# An antibody Fv against a mycobacterial SCP domain

The target was an SCP domain-containing protein from Mycobacterium, possibly a single domain of it.

Target: MLLGAPAVASEEPDQPLLDLINQQRAQAQPPCAPLHQNLQLQAAADQHAHDLATNGWRDNHIGSDGSTPFQRIDATGYRWKAAAENQAQNYSDQAVVTWWMNSPGHQANMLNCRYTDAGTASVSNSDGIYAVAVFAAPG

Starting Fv: VH: EVTLKESGPALVKPTQTLTLTCTFSGFSLSNSDADVGWIRQPPGKALEWLANIYLFDQTAYNPSLKNRLTISKDTSKNQVVLTMTNMDPVDTATYYCAREGNSGIDVWGQGTMVTVSS VL: DIQMTQSPSSLSASVGDRVTITCLASEDIINLLAWYQQKPGKAPKLLIYAALLLKSGVPSRFSGSGSGTDYTLTISSLQPEDFATYYCQQNKNGLLTFGGGTKVEIK

Here is the predicted structure of the unmutated complex.
Amino acid sequence: MLLGAPAVASEEPDQPLLDLINQQRAQAQPPCAPLHQNLQLQAAADQHAHDLATNGWRDNHIGSDGSTPFQRIDATGYRWKAAAENQAQNYSDQAVVTWWMNSPGHQANMLNCRYTDAGTASVSNSDGIYAVAVFAAPG
Amino acid sequence: EVTLKESGPALVKPTQTLTLTCTFSGFSLSNSDADVGWIRQPPGKALEWLANIYLFDQTAYNPSLKNRLTISKDTSKNQVVLTMTNMDPVDTATYYCAREGNSGIDVWGQGTMVTVSS
Amino acid sequence: DIQMTQSPSSLSASVGDRVTITCLASEDIINLLAWYQQKPGKAPKLLIYAALLLKSGVPSRFSGSGSGTDYTLTISSLQPEDFATYYCQQNKNGLLTFGGGTKVEIK
Repeated sequence: MLLGAPAVASEEPDQPLLDLINQQRAQAQPPCAPLHQNLQLQAAADQHAHDLATNGWRDNHIGSDGSTPFQRIDATGYRWKAAAENQAQNYSDQAVVTWWMNSPGHQANMLNCRYTDAGTASVSNSDGIYAVAVFAAPG
Repeated sequence: EVTLKESGPALVKPTQTLTLTCTFSGFSLSNSDADVGWIRQPPGKALEWLANIYLFDQTAYNPSLKNRLTISKDTSKNQVVLTMTNMDPVDTATYYCAREGNSGIDVWGQGTMVTVSS
Repeated sequence: DIQMTQSPSSLSASVGDRVTITCLASEDIINLLAWYQQKPGKAPKLLIYAALLLKSGVPSRFSGSGSGTDYTLTISSLQPEDFATYYCQQNKNGLLTFGGGTKVEIK
């Protein structure tokens, strides 16, 4: 289609995981600016969330292809000076954020004010959802 | 397969400092968002959490024991170390190291019995 | 810190019985609750996490329910291998506390 612009009418406006993360950042002490959705980081998050849902949960952030979170970001072409990844398996995005906020390491990534961009993904299967958030500051 | 193995003394005298080491196999401390910590169980009694170490070397301690506990990790040896000062006979217990992942404490060591007596 | 009051402390039941075990938290723990099974001389084994979710490989006769301060573990049809002590555990704010345990004895 010559522009595909009519196909850009999104009927799915929400980024519920990202919105929930930004709500926590706004309420933090000190508060952080909201993370901006970045489609390259979202592609990295999508890849890993689908991998976890399809090939099984792995606690070490390593993809089934051996990729690290940083390699997944690099593969999108996003240039970064700082980056991190959170992952979770749970029953909803709200439950994921609740757990991350009660896990000091995951909380530190969410509330790190140096990050300005993010990409998020939630992929469902019969076991629940697999959520990935990728955080970055551009280089 | 992830496994954890506790090592340390089986017998400690009152007032001494206990040092326990947890060694990991099948899991790298430097590559994980999993939390690692220690839980104890006195004979015939309930489980009691002691300490966790998290990403970026953040730590949390059981508030009733925090002045006696130090947890640290050595990623080059893939180990977590617990130190507990001023041991008392009431501290006699089986000490477990454990990994807390996304889904709770999903890997436990076999435990090591520590007896505190004069 | 958050106190977990687990009841009953022990019970006896027959194979096939429905067994329920409860945990009361001293404050809202927002479903940050896990259940463990421990057999004599063994380390505990995770059954349920996030109050409701069954750990992979755990039989479907185990289920978790509850919210806020009140949580329940149910064994829908008790089996001989379910003889064990059960613990609840909360991890709100990265600080963990366990319930006192429930010993389940098979008649």

HC and LC denote the antibody's heavy and light chains, each numbered sequentially. Structures and effects on binding were all computed, with none measured.

In the starting design, HC N102 in CDR-H3 lay among target W57, A88, Q89 and W99, while HC R99 formed a salt bridge with target D59. HC D33 hydrogen-bonded to target H61, and HC Y54 rested on target P104. The light chain covered the helical target residues T98, W99 and N102 and reached across to target N90 and Y91.

## Step 1: HC S103→P

HC S103, in CDR-H3, had no steady contact with the target. Swapping it for proline reduced predicted binding. The proline lay against target W99, but the antibody adopted a different pose. Proline restricts the backbone and removes an amide hydrogen, so it may have reshaped the loop.

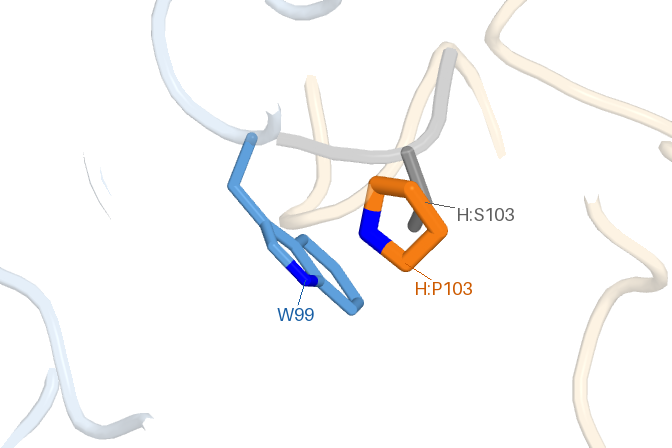
HC S103→P near target W99, with the old binder overlaid on the new pose, the old side chain gray, the new one orange and the target blue. Only one of the repeated predictions is pictured each time, with dashes for its possible hydrogen bonds; only those that persist from model to model count as bonds in the text.

## Step 2: LC L32→D

LC L32, in CDR-L1, nestled against target T98, W99 and N102. The aspartate variant was far inferior by the score, and no reliable pose emerged. A carboxylate is costly to strip of water and was probably a poor substitute for leucine against a tryptophan ring.

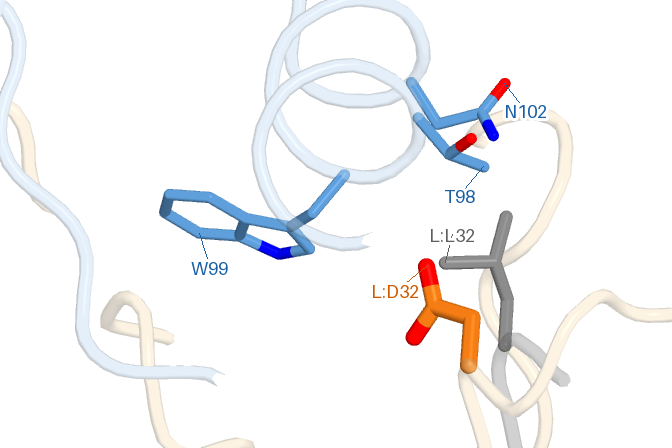
LC L32→D with target T98, W99 and N102.

## Step 3: LC G94→Q

LC G94, in CDR-L3, shared a backbone-to-backbone hydrogen bond with target N102. Glutamine here was predicted to diminish binding sharply. The antibody could not be placed with confidence. Such a close approach of two backbones may leave no room for a side chain.

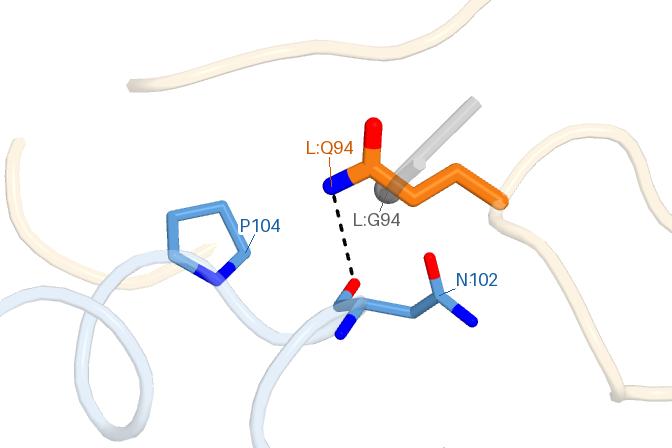
LC G94→Q with target N102 and P104.

## Step 4: HC L55→W

HC L55, in CDR-H2, grazed target G105 and N109. With tryptophan in its place, predicted binding was greatly reduced and the pose became uncertain. The bulky indole probably could not fit beside this helix, as a light contact need not imply spare room.

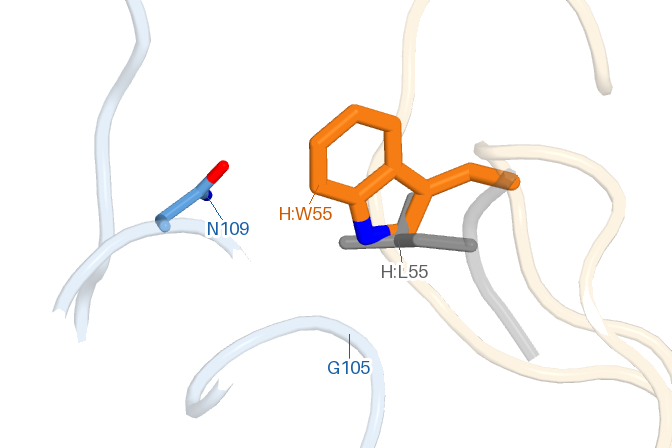
HC L55→W with target G105 and N109.

## Step 5: HC G101→I

HC G101, in CDR-H3, lightly brushed target D59 and W99. Isoleucine left predicted binding essentially unchanged, and the swap was not kept. The new side chain leaned on target W57 and D59, and HC Q58 gained a hydrogen bond to the backbone of target P104. The contacts alone did not explain why these gains brought no benefit.

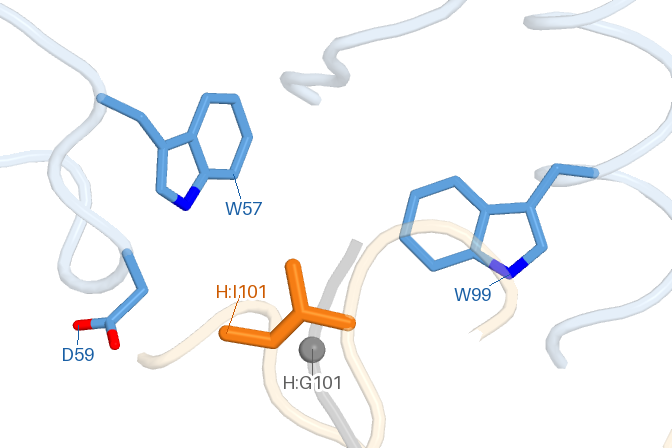
HC G101→I with target W57, D59 and W99.

## Step 6: HC N102→Y

HC N102 fitted against target W57, A88, Q89 and W99 and hydrogen-bonded to the backbone of that glutamine. Tyrosine was inferior by the score and yielded no dependable pose. Despite its two tryptophans, this site appeared to suit a compact amide better than a large aromatic ring.

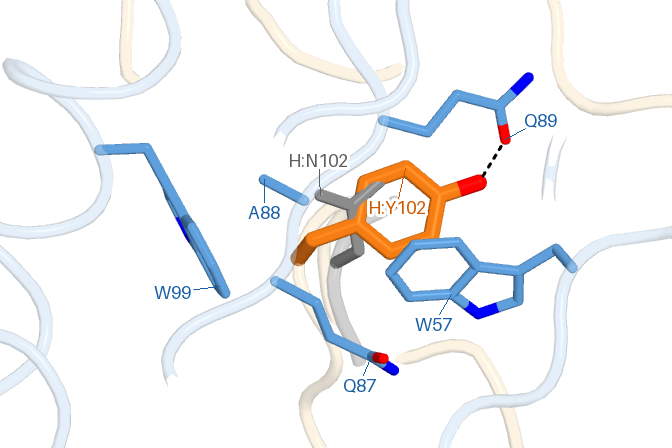
HC N102→Y with target W57, Q87, A88, Q89 and W99.

## Step 7: LC L53→I

LC L53, in CDR-L2, rested on target N90. Its isomer isoleucine reduced predicted binding, so the starting design remained the running best. The pose was too uncertain to reveal new contacts. Branching closer to the backbone may have crowded the loop or the neighboring target strand.

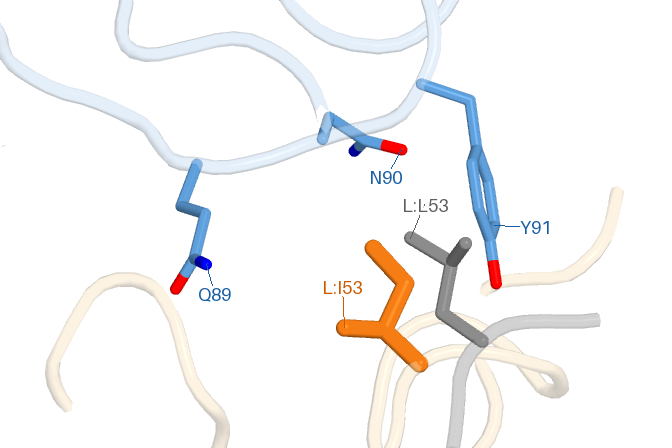
LC L53→I with target Q89, N90 and Y91.

## Step 8: HC D106→G

HC D106, in CDR-H3, held its negative charge close to that of target D59. Glycine was predicted to boost binding, and this design became the running best.

The glycine only skimmed target D59. Elsewhere, HC V2 and HC F27 settled against target N60, and the backbone of HC G26 hydrogen-bonded to it, while HC N102 lost contact with target A88. Removing the repulsion probably let the heavy chain approach this target loop, though added backbone freedom may also have helped.

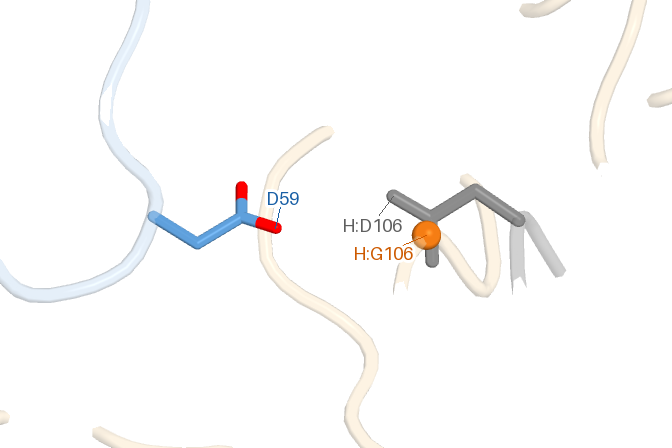
HC D106→G with target D59.

## Step 9: HC Q58→L

In the running best, HC Q58 of CDR-H2 made only glancing contact with target P104 and A108. Predicted binding improved with leucine, which was carried forward alongside HC D106→G. The leucine sat against target P104, and nearby HC L55 now pressed on target G105. A nonpolar side chain likely matched the proline's hydrocarbon ring better than a polar amide had.

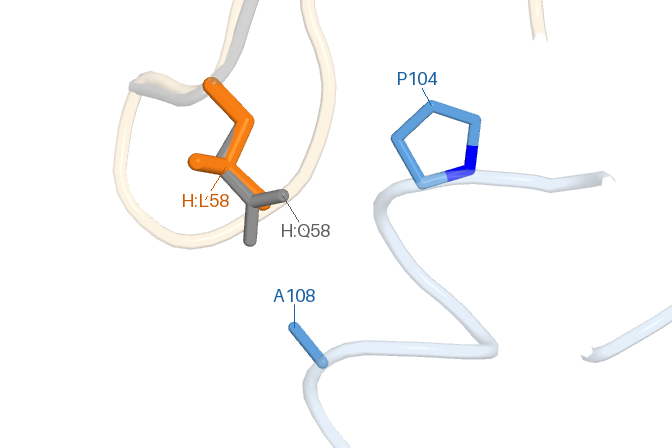
HC Q58→L with target P104 and A108.

## Step 10: HC S103→P

This swap recurred on the running best, where HC S103 now lay against target W99. The result was far inferior by the score. Proline contacted target W99 and N102, but the pose changed again. Its cost in both backgrounds suggested that the constraint on CDR-H3 outweighed any local packing gain.

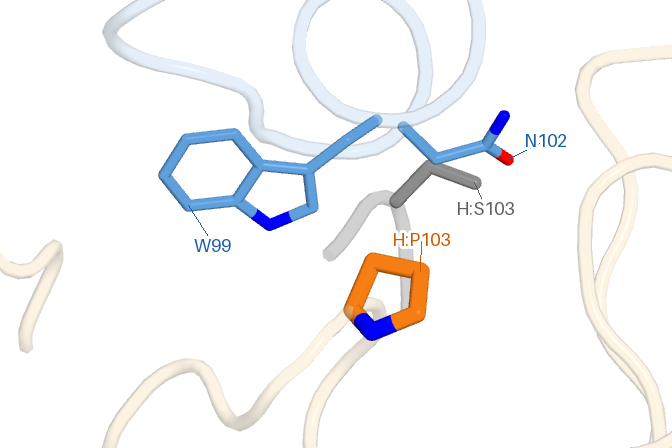
HC S103→P with target W99 and N102, the old binder overlaid on the new pose.

## Step 11: LC N31→F

LC N31, in CDR-L1, hydrogen-bonded to target Y91. Predicted binding was about the same with phenylalanine, so asparagine stayed. The new ring could not form that bond and only brushed the tyrosine. The bond was perhaps worth little, as is common when water can supply an equivalent partner.

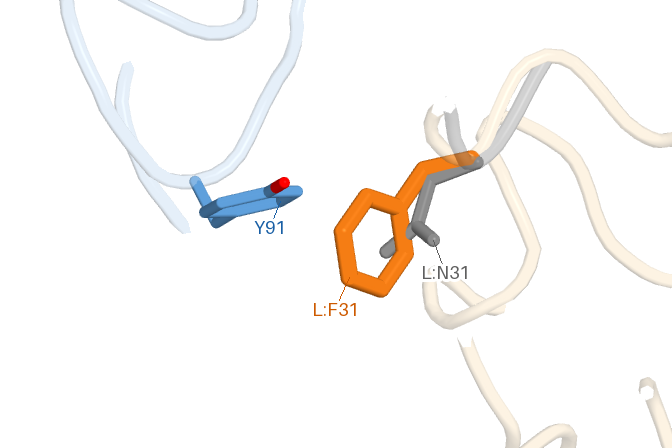
LC N31→F with target Y91.

## Step 12: LC G94→A

LC G94 still made its backbone hydrogen bond with target N102. Alanine greatly reduced predicted binding and left no trustworthy pose. Since a methyl group was poorly tolerated, as glutamine had been, the position probably depended on either glycine's lack of a side chain or backbone angles that other residues rarely adopt.

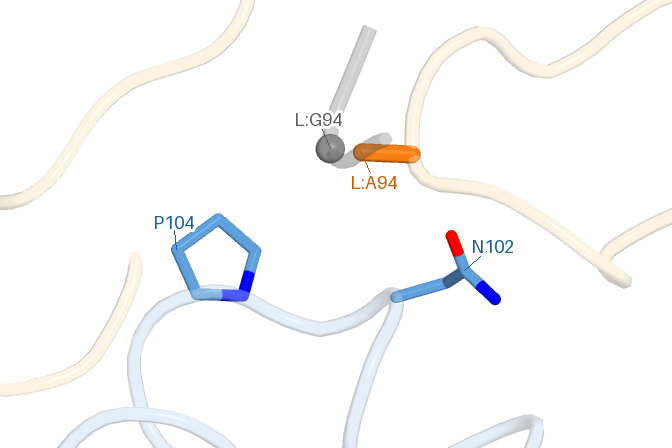
LC G94→A with target N102 and P104.

## Step 13: HC R99→K

In the running best, HC R99 of CDR-H3 lay along target D59 and hydrogen-bonded to its backbone. Lysine was roughly level by the score and was not adopted. It made only faint contact with target D59, and HC D35 lost a hydrogen bond to target S103. Keeping a positive charge near the acidic residue may have sufficed, although no neutral replacement tested this.

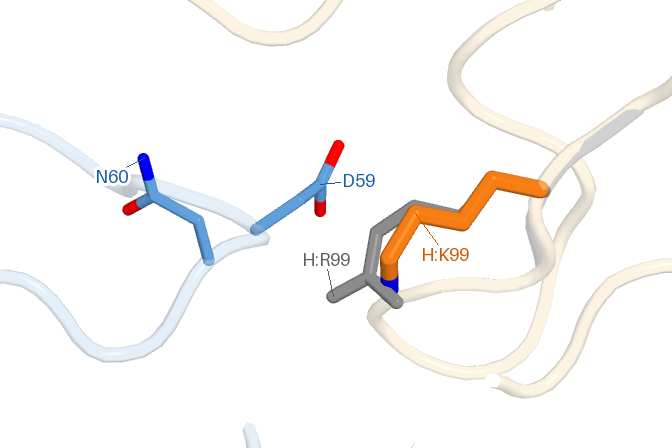
HC R99→K with target D59 and N60.

## Step 14: LC L53→A

LC L53 now contacted both target N90 and Y91. Trimming it to alanine made little difference to predicted binding, and leucine was retained.

Alanine just reached target Y91. LC Y49 traded a hydrogen bond to target Q89 for contact with target N90, and LC S56 gained a hydrogen bond to target D127. HC D33 and HC L55 lost their packing against target H61 and G105, respectively. These shifts may have offset one another, and they suggested that isoleucine's earlier penalty came from its shape more than from losing leucine.

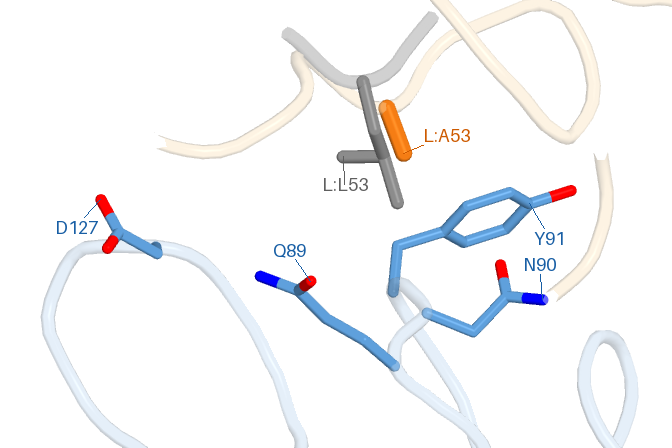
LC L53→A with target Q89, N90, Y91 and D127.

## Step 15: LC N93→F

LC N93, in CDR-L3, hydrogen-bonded through its backbone to target N102. With phenylalanine, predicted binding was effectively unchanged, and the running best stood. The same bond persisted, which probably explained why the side chain mattered so little.

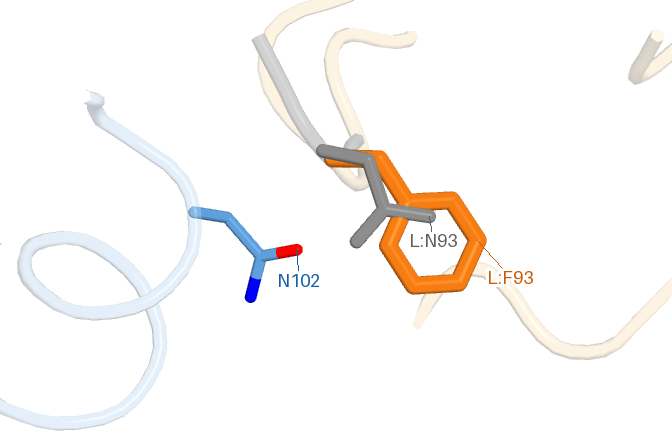
LC N93→F with target N102.

## The resulting design and the target's preferences

The best design overall came from step 9 and carried HC D106→G/HC Q58→L. It was far superior to the start by the score, and its interface was predicted with moderate confidence.

Final Fv: VH: EVTLKESGPALVKPTQTLTLTCTFSGFSLSNSDADVGWIRQPPGKALEWLANIYLFDLTAYNPSLKNRLTISKDTSKNQVVLTMTNMDPVDTATYYCAREGNSGIGVWGQGTMVTVSS VL: DIQMTQSPSSLSASVGDRVTITCLASEDIINLLAWYQQKPGKAPKLLIYAALLLKSGVPSRFSGSGSGTDYTLTISSLQPEDFATYYCQQNKNGLLTFGGGTKVEIK

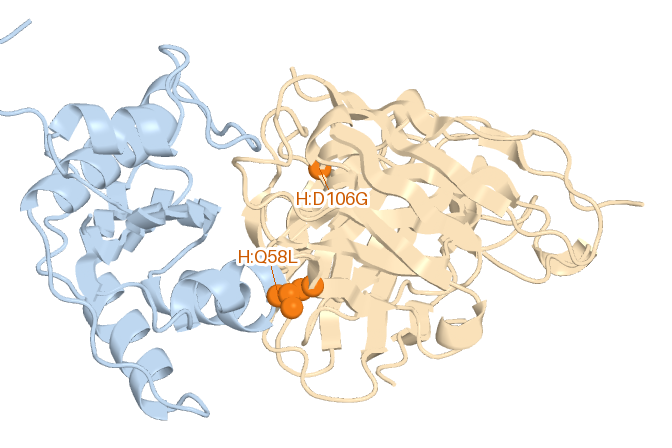
The whole final complex, with the target pale blue, the binder pale orange and side chains that differ from the start as orange spheres.

On the target's helical surface, the predictions favored moderately sized nonpolar side chains: LC L32 against target W99 and N102, HC L58 joining HC Y54 on target P104, and HC L55 on target G105. They also favored glycine at LC 94 for the backbone bond to target N102, and the compact amide of HC N102 beside target W57 and Q89. Near target D59, glycine was preferred to aspartate at HC 106, while either arginine or lysine served at HC 99.

HC 101, LC 31 and LC 93 accepted larger nonpolar residues without gain, and LC 53 accepted alanine. The predictions argued against an acid at LC 32 or HC 106, bulky aromatics at HC 55 or HC 102, proline at HC 103, isoleucine at LC 53, and even a small side chain at LC 94.